# Fitting two helices to a greasy patch with a polar rim

How do you cover exposed aromatic and aliphatic side chains when they are ringed by amides and charges that water already satisfies? That is the chemical problem at this helical site on an HTH MarR-type domain-containing protein from Campylobacterales. All structures and effects on binding described here come from computation, and none has been measured.

The target sequence: MSSEEKENSLGYQVYVTANQLRNNLNNFLKPYNIYVEQYGVLCSLNEHGTNTLSQLAEYNFKDKTSISRLVDSLLKKEFVNRENSPTDRRSYLISLTPKGQKLYDEIGVCFKLYEKQQNESVIKEERETTIKVLTHLREMDVSRTIKQLQKDNIC

The starting design, a 66-residue minibinder: SEAAQLRAFYASFGRGFLKAIKEIAKDPTEEEKKELKTIKRVLRKVFEFGKKEKVVDTDDLLAALD

Structure prediction before any mutation:
């Protein structure tokens, strides 16, 4: 894509913005020896309590293999516990340790302030419209569009 | 580069927090006073980490936390 095409591309602009935000958050988290994706798992456990790997994958928009790797790293750092499910011995239940809860709470005070500042840096109407657009992008059913084009013999 | 990304991080992201802290500290609620203590502790760890890695001089940022 040319520079002009990139400037006018919704998908490209979302991609580069997310990369920049991810890098900033990871730099903030370096002293705690975790990544933003690992912090996202801690957020899910704080919000929903004990989770299965399938639930964590869903809440974090990750496949199960990716979530399993994140959980394994958090286990080694003692931020989470893993136990066998009492109703399904092939399923694991993941929960926060006291150490993980303390980390989440401490960093969370700063992230709360960061999010407040980010939201206040734009007017409310622009923020709400942007969120609607981002939600639309996540919920697009590209497979239905492809099937319709194939039916019309365009693809 | 990674070093350039770290310098940009401390130049804008780190200073943004310091500005927010100064605004809250002007007339904080009791809850904000407690939160400020936690925020300062976290930011000191972040700025000291940046100094330890010798990629960015964070002495001015560390001094501003006091």

Binder helix 1 lies across the target's Asn24, Phe28 and Tyr114, while helix 2 reaches its Pro31, Tyr32 and Val109. Each mutant is made from, and compared with, the best design so far. Replacements are always in the binder.

## 1. What do hydroxyls do on helix 2?

The replacements are p.Val46Thr and p.Phe49Tyr. Val46 rests on the target's Phe28, and Phe49 on its Lys30 and Pro31.

Prediction: The pair is damaging. Tyr49 keeps the old contacts and Thr46 hydrogen-bonds to the Phe28 backbone, but binder Phe17 and Leu43 lose that ring. The bond may not repay the lost packing.

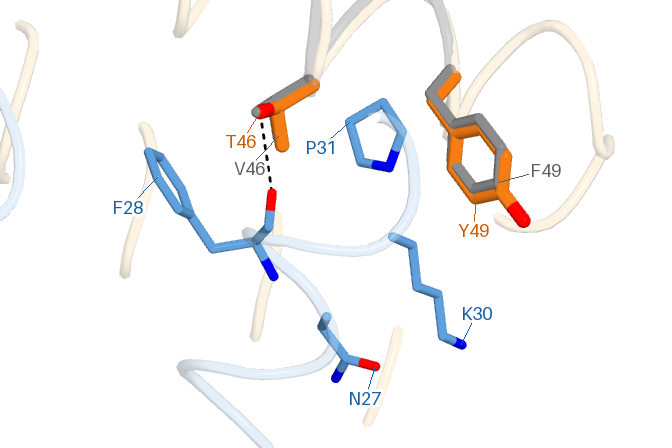
Replacements p.Phe49Tyr and p.Val46Thr beside target Phe28, Lys30 and Pro31, with old side chains gray, new ones orange and target residues blue. In every panel, a dashed line is a polar contact in that particular model; the description keeps to bonds found in a majority of the models.

## 2. What if threonine comes with an extra methyl on helix 1?

Here p.Gly16Ala joins p.Val46Thr. Gly16 grazes the target's Gln117, and Val46 meets its Phe28.

Prediction: This mutant is expected to be strongly damaging. The Ala16 backbone hydrogen-bonds to Gln117, but Thr46 only brushes the target's Phe28 and Pro31. Binder Phe17 and Leu43 again leave Phe28, suggesting a loosened hydrophobic center.

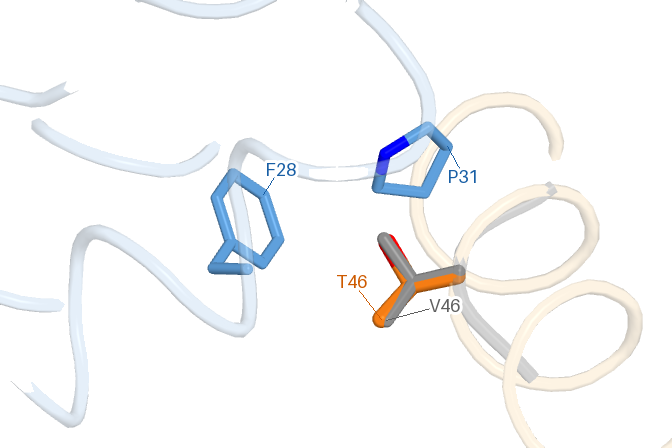
Replacement p.Val46Thr near target Phe28 and Pro31.

## 3. How does a more polar, less aromatic face fare?

This mutant combines p.Phe13Tyr, p.Phe17Met, p.Ile39Glu and p.Phe49Val. On the target, Phe13 touches Asn24, Phe28 and Tyr114; Phe17 touches Phe28, Cys110, Leu113 and Tyr114; Ile39 meets Val109 and Cys110; and Phe49 meets Lys30 and Pro31.

Prediction: The set is damaging. Tyr13 hydrogen-bonds to Asn24 and Tyr114, but neither it nor Met17 reaches Phe28. Glu39 and Val49 keep their neighbors, though a carboxylate probably suits Val109 poorly.

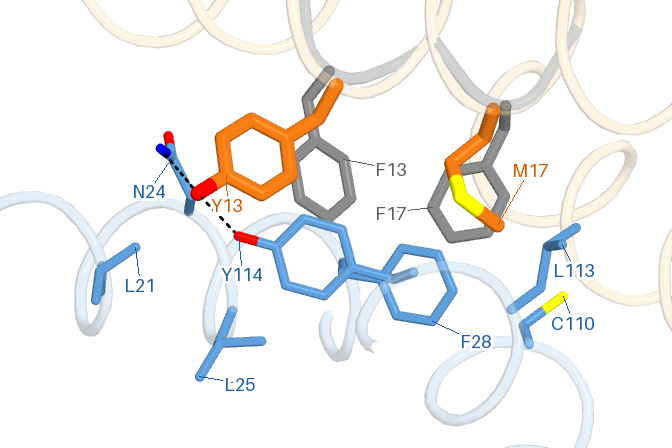
Replacements p.Phe17Met and p.Phe13Tyr among target Asn24, Phe28, Cys110, Leu113 and Tyr114.

## 4. Can helix 1 move a ring along its length?

The replacements are p.Phe9Asn and p.Ala20Tyr. Phe9 covers the target's Asn24, Asn27 and Phe28, and Ala20 its Leu113 and Gln117.

Prediction: Together they are damaging. Asn9 hydrogen-bonds to Asn24 but gives up Asn27 and Phe28, while Tyr20 retains only Leu113. Salt bridges to target Lys30 and Lys112 also vanish, so both coverage and charge pairing may suffer.

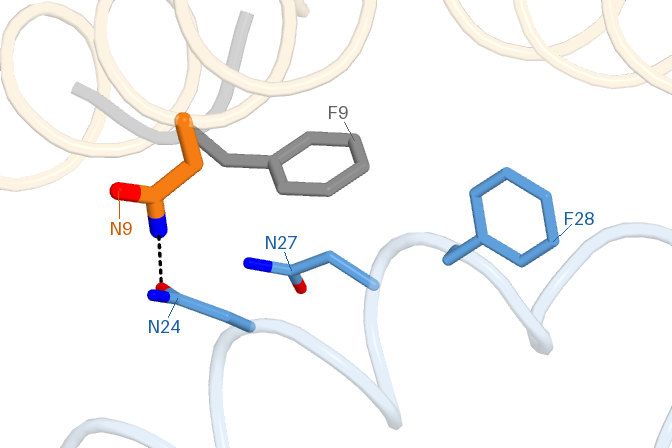
Replacement p.Phe9Asn beside target Asn24, Asn27 and Phe28.

## 5. What happens when glutamates change along with Phe9?

We have p.Glu2Asp, p.Phe9Leu, p.Glu31Lys and p.Glu35Tyr. Glu2 pairs with the target's Lys30, and Phe9 covers its Asn24, Asn27 and Phe28. Glu31 has no steady partner; Glu35 meets target Val109 and Lys112.

Prediction: The combination is severely damaging, and the binder cannot be placed reliably. Shortening one acid, removing two others and losing a ring could all contribute.

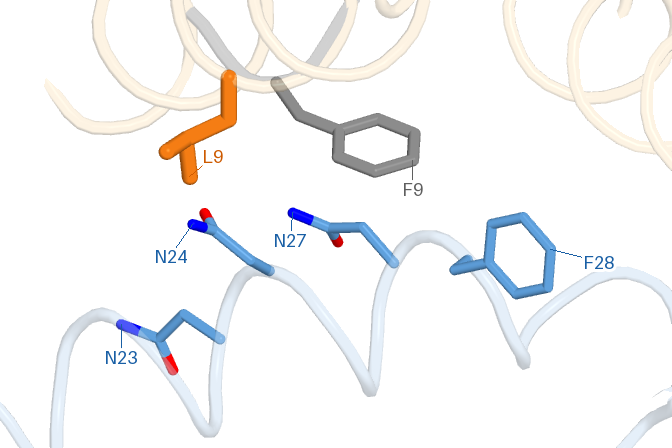
Replacement p.Phe9Leu near target Asn24, Asn27 and Phe28.

## 6. How does the site respond to positive charge?

The mutant carries p.Glu2Arg, p.Glu35Arg, p.Leu43Lys and p.Lys45Arg. The glutamates pair with the target's Lys30 and Lys112, Leu43 touches its Phe28, and Lys45 lies along its Pro31 and Tyr32.

Prediction: These replacements are strongly damaging, leaving no trustworthy binding mode. Arginines facing lysines, and a charge beside Phe28, are plausible causes.

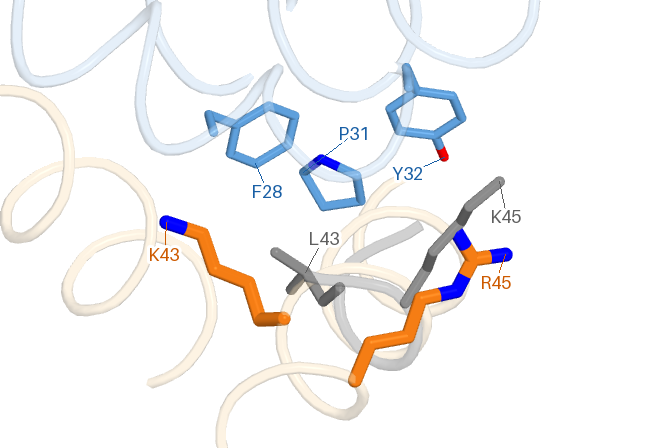
Replacements p.Lys45Arg and p.Leu43Lys near target Phe28, Pro31 and Tyr32, with the mutant laid onto the earlier design's pose.

## 7. What about smaller side chains on helix 1?

Here p.Leu6Ser, p.Phe9Val and p.Phe17Val accompany p.Val46Ile. Leu6 touches the target's Asn27. Phe9, Phe17 and Val46 surround its Phe28, with Phe17 also reaching Cys110, Leu113 and Tyr114.

Prediction: The set is expected to be very damaging, and the complex is uncertain. Valine offers less surface than phenylalanine and favors helices less, so both packing and fold may suffer.

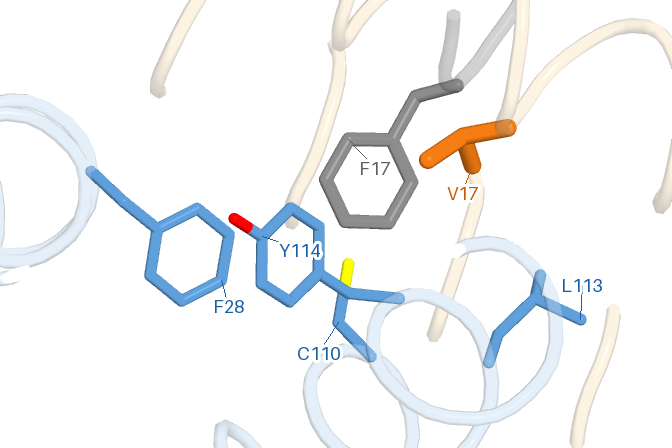
Replacement p.Phe17Val among target Phe28, Cys110, Leu113 and Tyr114.

## 8. How do charges fare at positions 46 and 49?

The replacements are p.Gln5Ile, p.Phe17Tyr, p.Val46Arg and p.Phe49Glu. Gln5 skims the target's Asn23 and Asn27. Phe17 and Val46 meet its Phe28, and Phe49 its Lys30 and Pro31.

Prediction: The mutant is strongly damaging, with no dependable docked arrangement. Stripping water from charged groups near Phe28 and Pro31 would probably be costly, though no replacement is isolated.

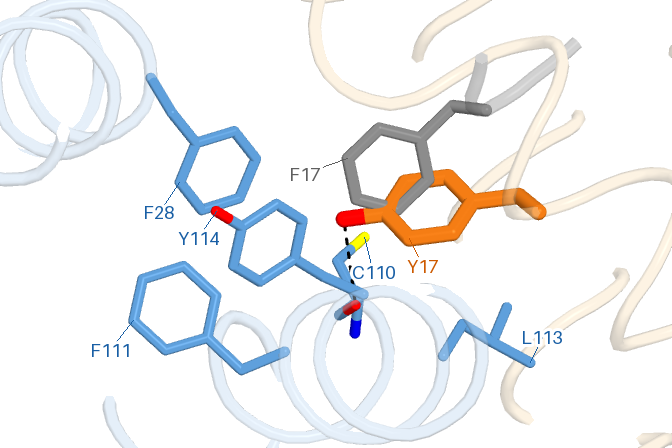
Replacement p.Phe17Tyr among target Phe28, Cys110, Leu113 and Tyr114.

## 9. Can a charge move between the helices?

This mutant pairs p.Phe17Arg with p.Lys45Ile. Phe17 sits among the target's Phe28, Cys110, Leu113 and Tyr114, and Lys45 against its Pro31 and Tyr32.

Prediction: The exchange is damaging. Ile45 preserves the lysine's contacts, whereas Arg17 keeps only Tyr114. Withdrawal from that hydrophobic cluster is the likelier cause.

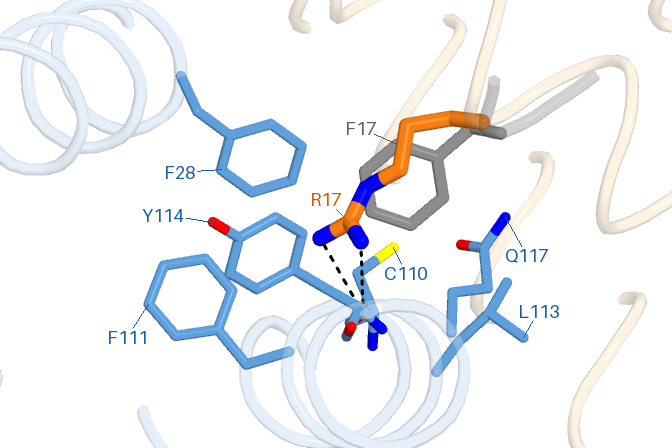
Replacement p.Phe17Arg near target Phe28, Cys110, Leu113 and Tyr114.

## 10. What does extra bulk do on helix 2?

We combine p.Lys45Arg, p.Val46Ile, p.Phe49Tyr and p.Gly50Tyr. Lys45 meets the target's Pro31 and Tyr32, Val46 its Phe28, and Phe49 its Lys30 and Pro31. Gly50 has no steady contact.

Prediction: The additions are damaging. Arg45 and Tyr50 hydrogen-bond to the target backbone at Pro31 and Asn27, respectively, and Ile46 adds Pro31. However, binder Leu43 leaves Phe28 and Glu35 loses target Lys112, perhaps because the bulk displaces the helix.

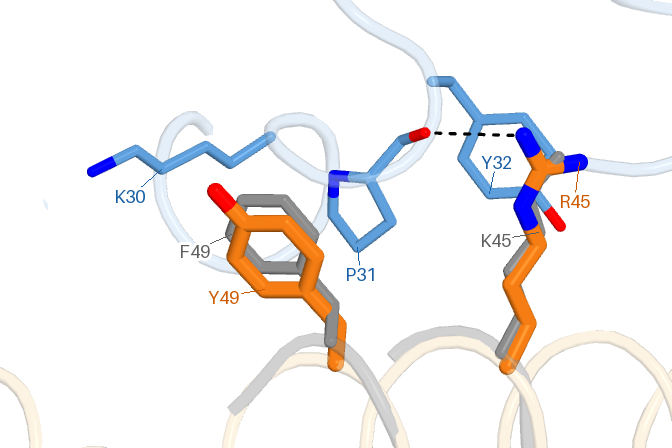
Replacements p.Lys45Arg and p.Phe49Tyr beside target Lys30, Pro31 and Tyr32.

## 11. Can an amide and a leucine stand in for two rings?

The replacements are p.Phe9Asn and p.Phe13Leu. Both phenylalanines touch the target's Asn24 and Phe28; Phe9 also reaches its Asn27, and Phe13 its Tyr114.

Prediction: The pair is damaging. Asn9 again hydrogen-bonds to Asn24, and Leu13 retains Phe28 and Tyr114. With binder Leu43 also leaving Phe28, the smaller side chains seem to cover too little.

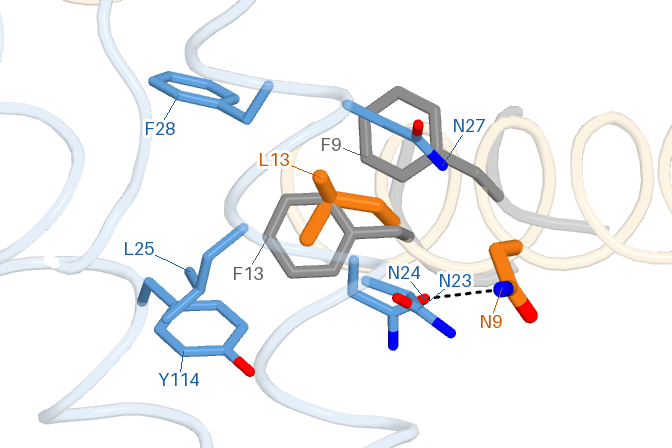
Replacements p.Phe9Asn and p.Phe13Leu near target Asn24, Asn27, Phe28 and Tyr114.

## 12. What do histidine and glutamate make of helix 2?

Here we test p.Val46His and p.Phe49Glu. Val46 contacts the target's Phe28, and Phe49 its Lys30 and Pro31.

Prediction: The result is severely damaging, and no reliable pose emerges. Glutamate could in principle pair with Lys30, but this patch appears to prefer nonpolar cover.

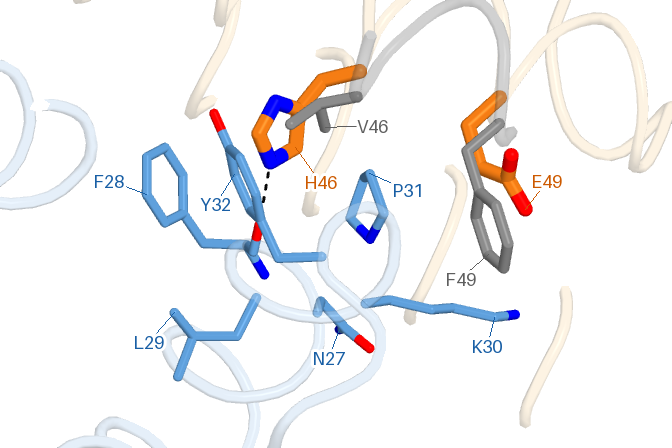
Replacements p.Val46His and p.Phe49Glu near target Phe28, Lys30 and Pro31.

## 13. What happens when bulk is redistributed?

The mutant carries p.Tyr10Phe, p.Ile39Ala, p.Phe49Tyr and p.Gly50Gln. Tyr10 and Gly50 lack steady contacts. Ile39 meets the target's Val109 and Cys110, and Phe49 its Lys30 and Pro31.

Prediction: The set is advantageous and becomes the best design so far, with all four replacements carried forward. The binder shifts: Phe10 settles against the target's Asn27 and Phe28, Gln50 hydrogen-bonds to the Asn27 backbone, and Tyr49 keeps its partners. Binder Phe9 gains target Leu25 and Tyr114, although the salt bridge to Lys30 goes.

Ala39 only skims the target. A smaller residue there and one less hydroxyl at position 10 may allow closer seating, but the credit belongs to the group.

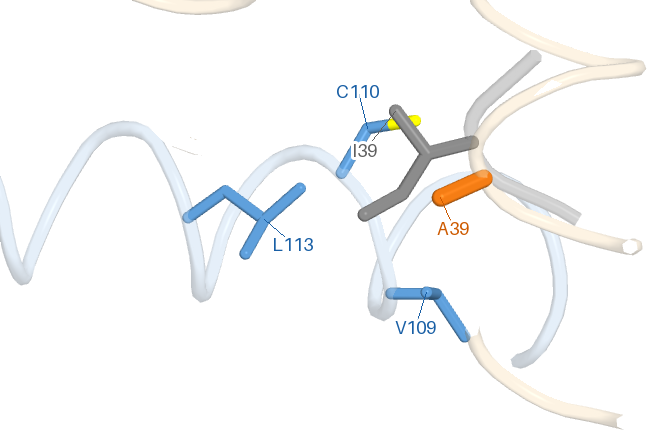
Replacement p.Ile39Ala beside target Val109, Cys110 and Leu113.

## 14. Can a hydroxyl move between the helices?

The replacements are p.Ser12Ile and p.Val46Thr. Ser12 grazes the target's Tyr114 and Gln117, while Val46 rests on its Phe28.

Prediction: This pair is damaging. Ile12 leans on Gln117 and Thr46 bonds to the Phe28 backbone, but binder Phe10 loses target Asn27 and Phe13 loses target Phe111. As before, threonine accompanies weaker packing elsewhere.

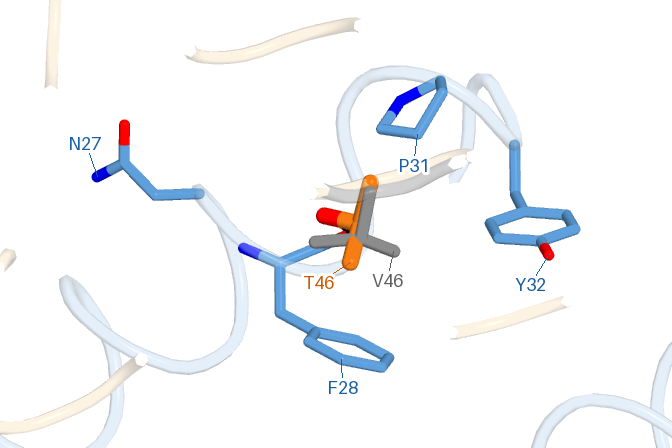
Replacement p.Val46Thr near target Asn27, Phe28 and Pro31.

## 15. How does tyrosine at 46 fare alongside conservative swaps?

We combine p.Leu6Ile, p.Arg15Lys, p.Arg41Lys and p.Val46Tyr. On the target, Leu6 touches Asn24 and Asn27, Arg15 brushes Gln117, Arg41 pairs with Glu106, and Val46 meets Phe28.

Prediction: The mutant is strongly damaging. Lys41 keeps the salt bridge, Ile6 retains only Asn27, and Lys15 has no steady partner. Tyr46 engages Asn27 and Phe28 while binder Phe10 loses both, suggesting that the rings compete for space.

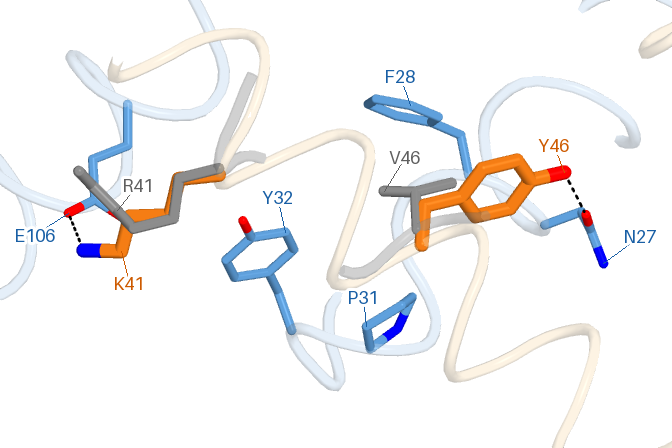
Replacements p.Val46Tyr and p.Arg41Lys near target Asn27, Phe28 and Glu106.

## 16. What does more carbon opposite the target's Gln117 do?

Here p.Ser12Ile joins p.Gly16Ala. Both original residues lightly touch the target's Gln117, with Ser12 also near its Tyr114 and Gly16 near its Leu113.

Prediction: The combination is expected to be very damaging. Ala16 contacts Gln117, but Ile12 finds no steady partner. The added methyl may hold helix 1 away, although the contacts hardly explain so large a drop.

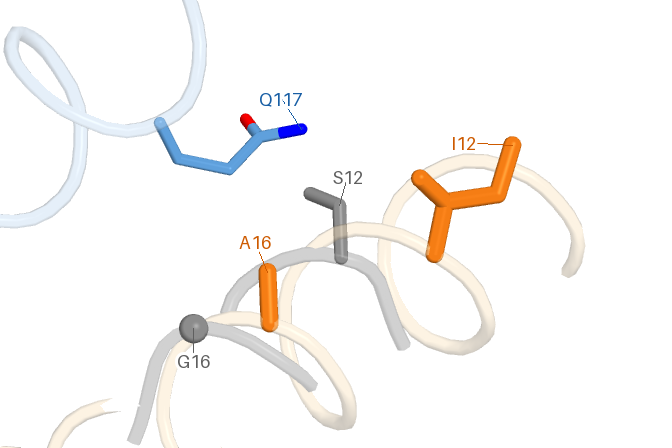
Replacements p.Gly16Ala and p.Ser12Ile beside target Gln117, with the old binder laid onto the new pose.

## 17. What if alanine goes at position 14?

The replacements are p.Gly14Ala and p.Val46Thr. Gly14 has no steady target contact, and Val46 touches the target's Phe28.

Prediction: Together they are strongly damaging. Ala14 makes no steady contact either, and Thr46 again bonds to the Phe28 backbone. Binder Leu6 and Phe9 leave target Asn24 as Phe10 moves onto it, so the methyl may disturb how the binder's helices fit together.

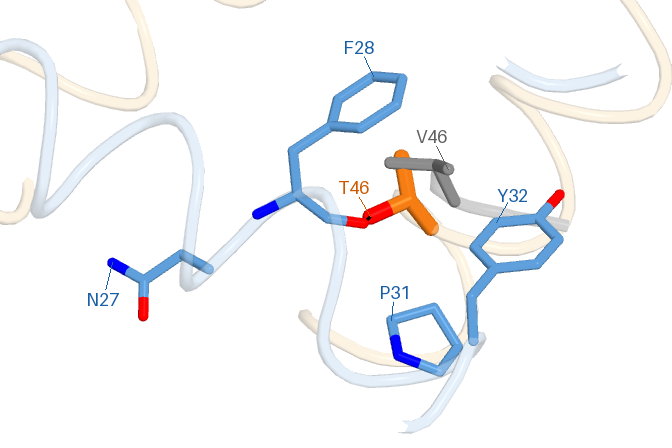
Replacement p.Val46Thr beside target Asn27, Phe28 and Pro31.

## 18. What if one helix 1 residue grows and another shrinks?

This mutant pairs p.Ser12Ile with p.Leu18Ala. Ser12 skims the target's Tyr114 and Gln117; Leu18 has no steady target contact.

Prediction: The pair is advantageous, and both replacements are kept. Ile12 now lies against both Tyr114 and Gln117, although binder Phe9 loses target Phe28. Ala18 stays off the interface. Since Ile12 also appears in damaging mutants, any benefit seems to depend on context, possibly an adjustment that Ala18 permits.

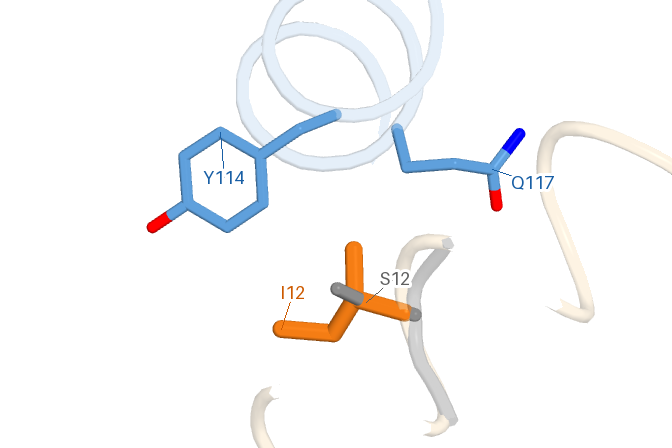
Replacement p.Ser12Ile beside target Tyr114 and Gln117.

## What does this target want from a binder?

The best design overall is mutant 18: SEAAQLRAFFAIFGRGFAKAIKEIAKDPTEEEKKELKTAKRVLRKVFEYQKKEKVVDTDDLLAALD

It carries p.Tyr10Phe, p.Ser12Ile, p.Leu18Ala, p.Ile39Ala, p.Phe49Tyr and p.Gly50Gln. It is predicted to be strongly advantageous over the start, with a confidently modelled interface.

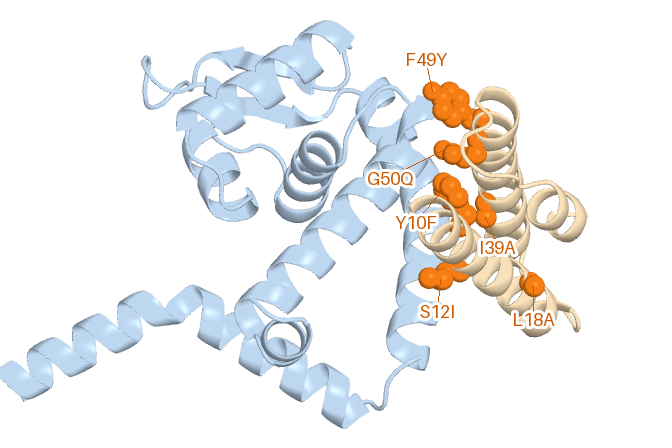
The final complex, with the target pale blue, the binder pale orange and side chains that differ from the start shown as orange spheres.

The predictions favor broad nonpolar cover of the target's Phe28, Cys110, Leu113 and Tyr114. Helix 1 supplies phenylalanines at 9, 10, 13 and 17, extended by Leu6 and Ile12. Helix 2 supplies compact aliphatic residues at 42, 43 and 46, with an aromatic ring at 49 over target Lys30 and Pro31.

Polar groups fit at the rim. Binder Lys19, Glu23 and Arg41 pair with target Glu120, Lys116 and Glu106, respectively, and Gln50 bonds to the target's Asn27 backbone.

The predictions disfavor charges at binder positions 17, 43, 46 and 49, smaller residues at 9, and alanine at 14 or 16. Every mutant that replaces Val46 fares worse. Because replacements always come in groups, these are patterns rather than isolated effects, but the recurring one is that a new hydrogen bond seldom makes up for lost packing.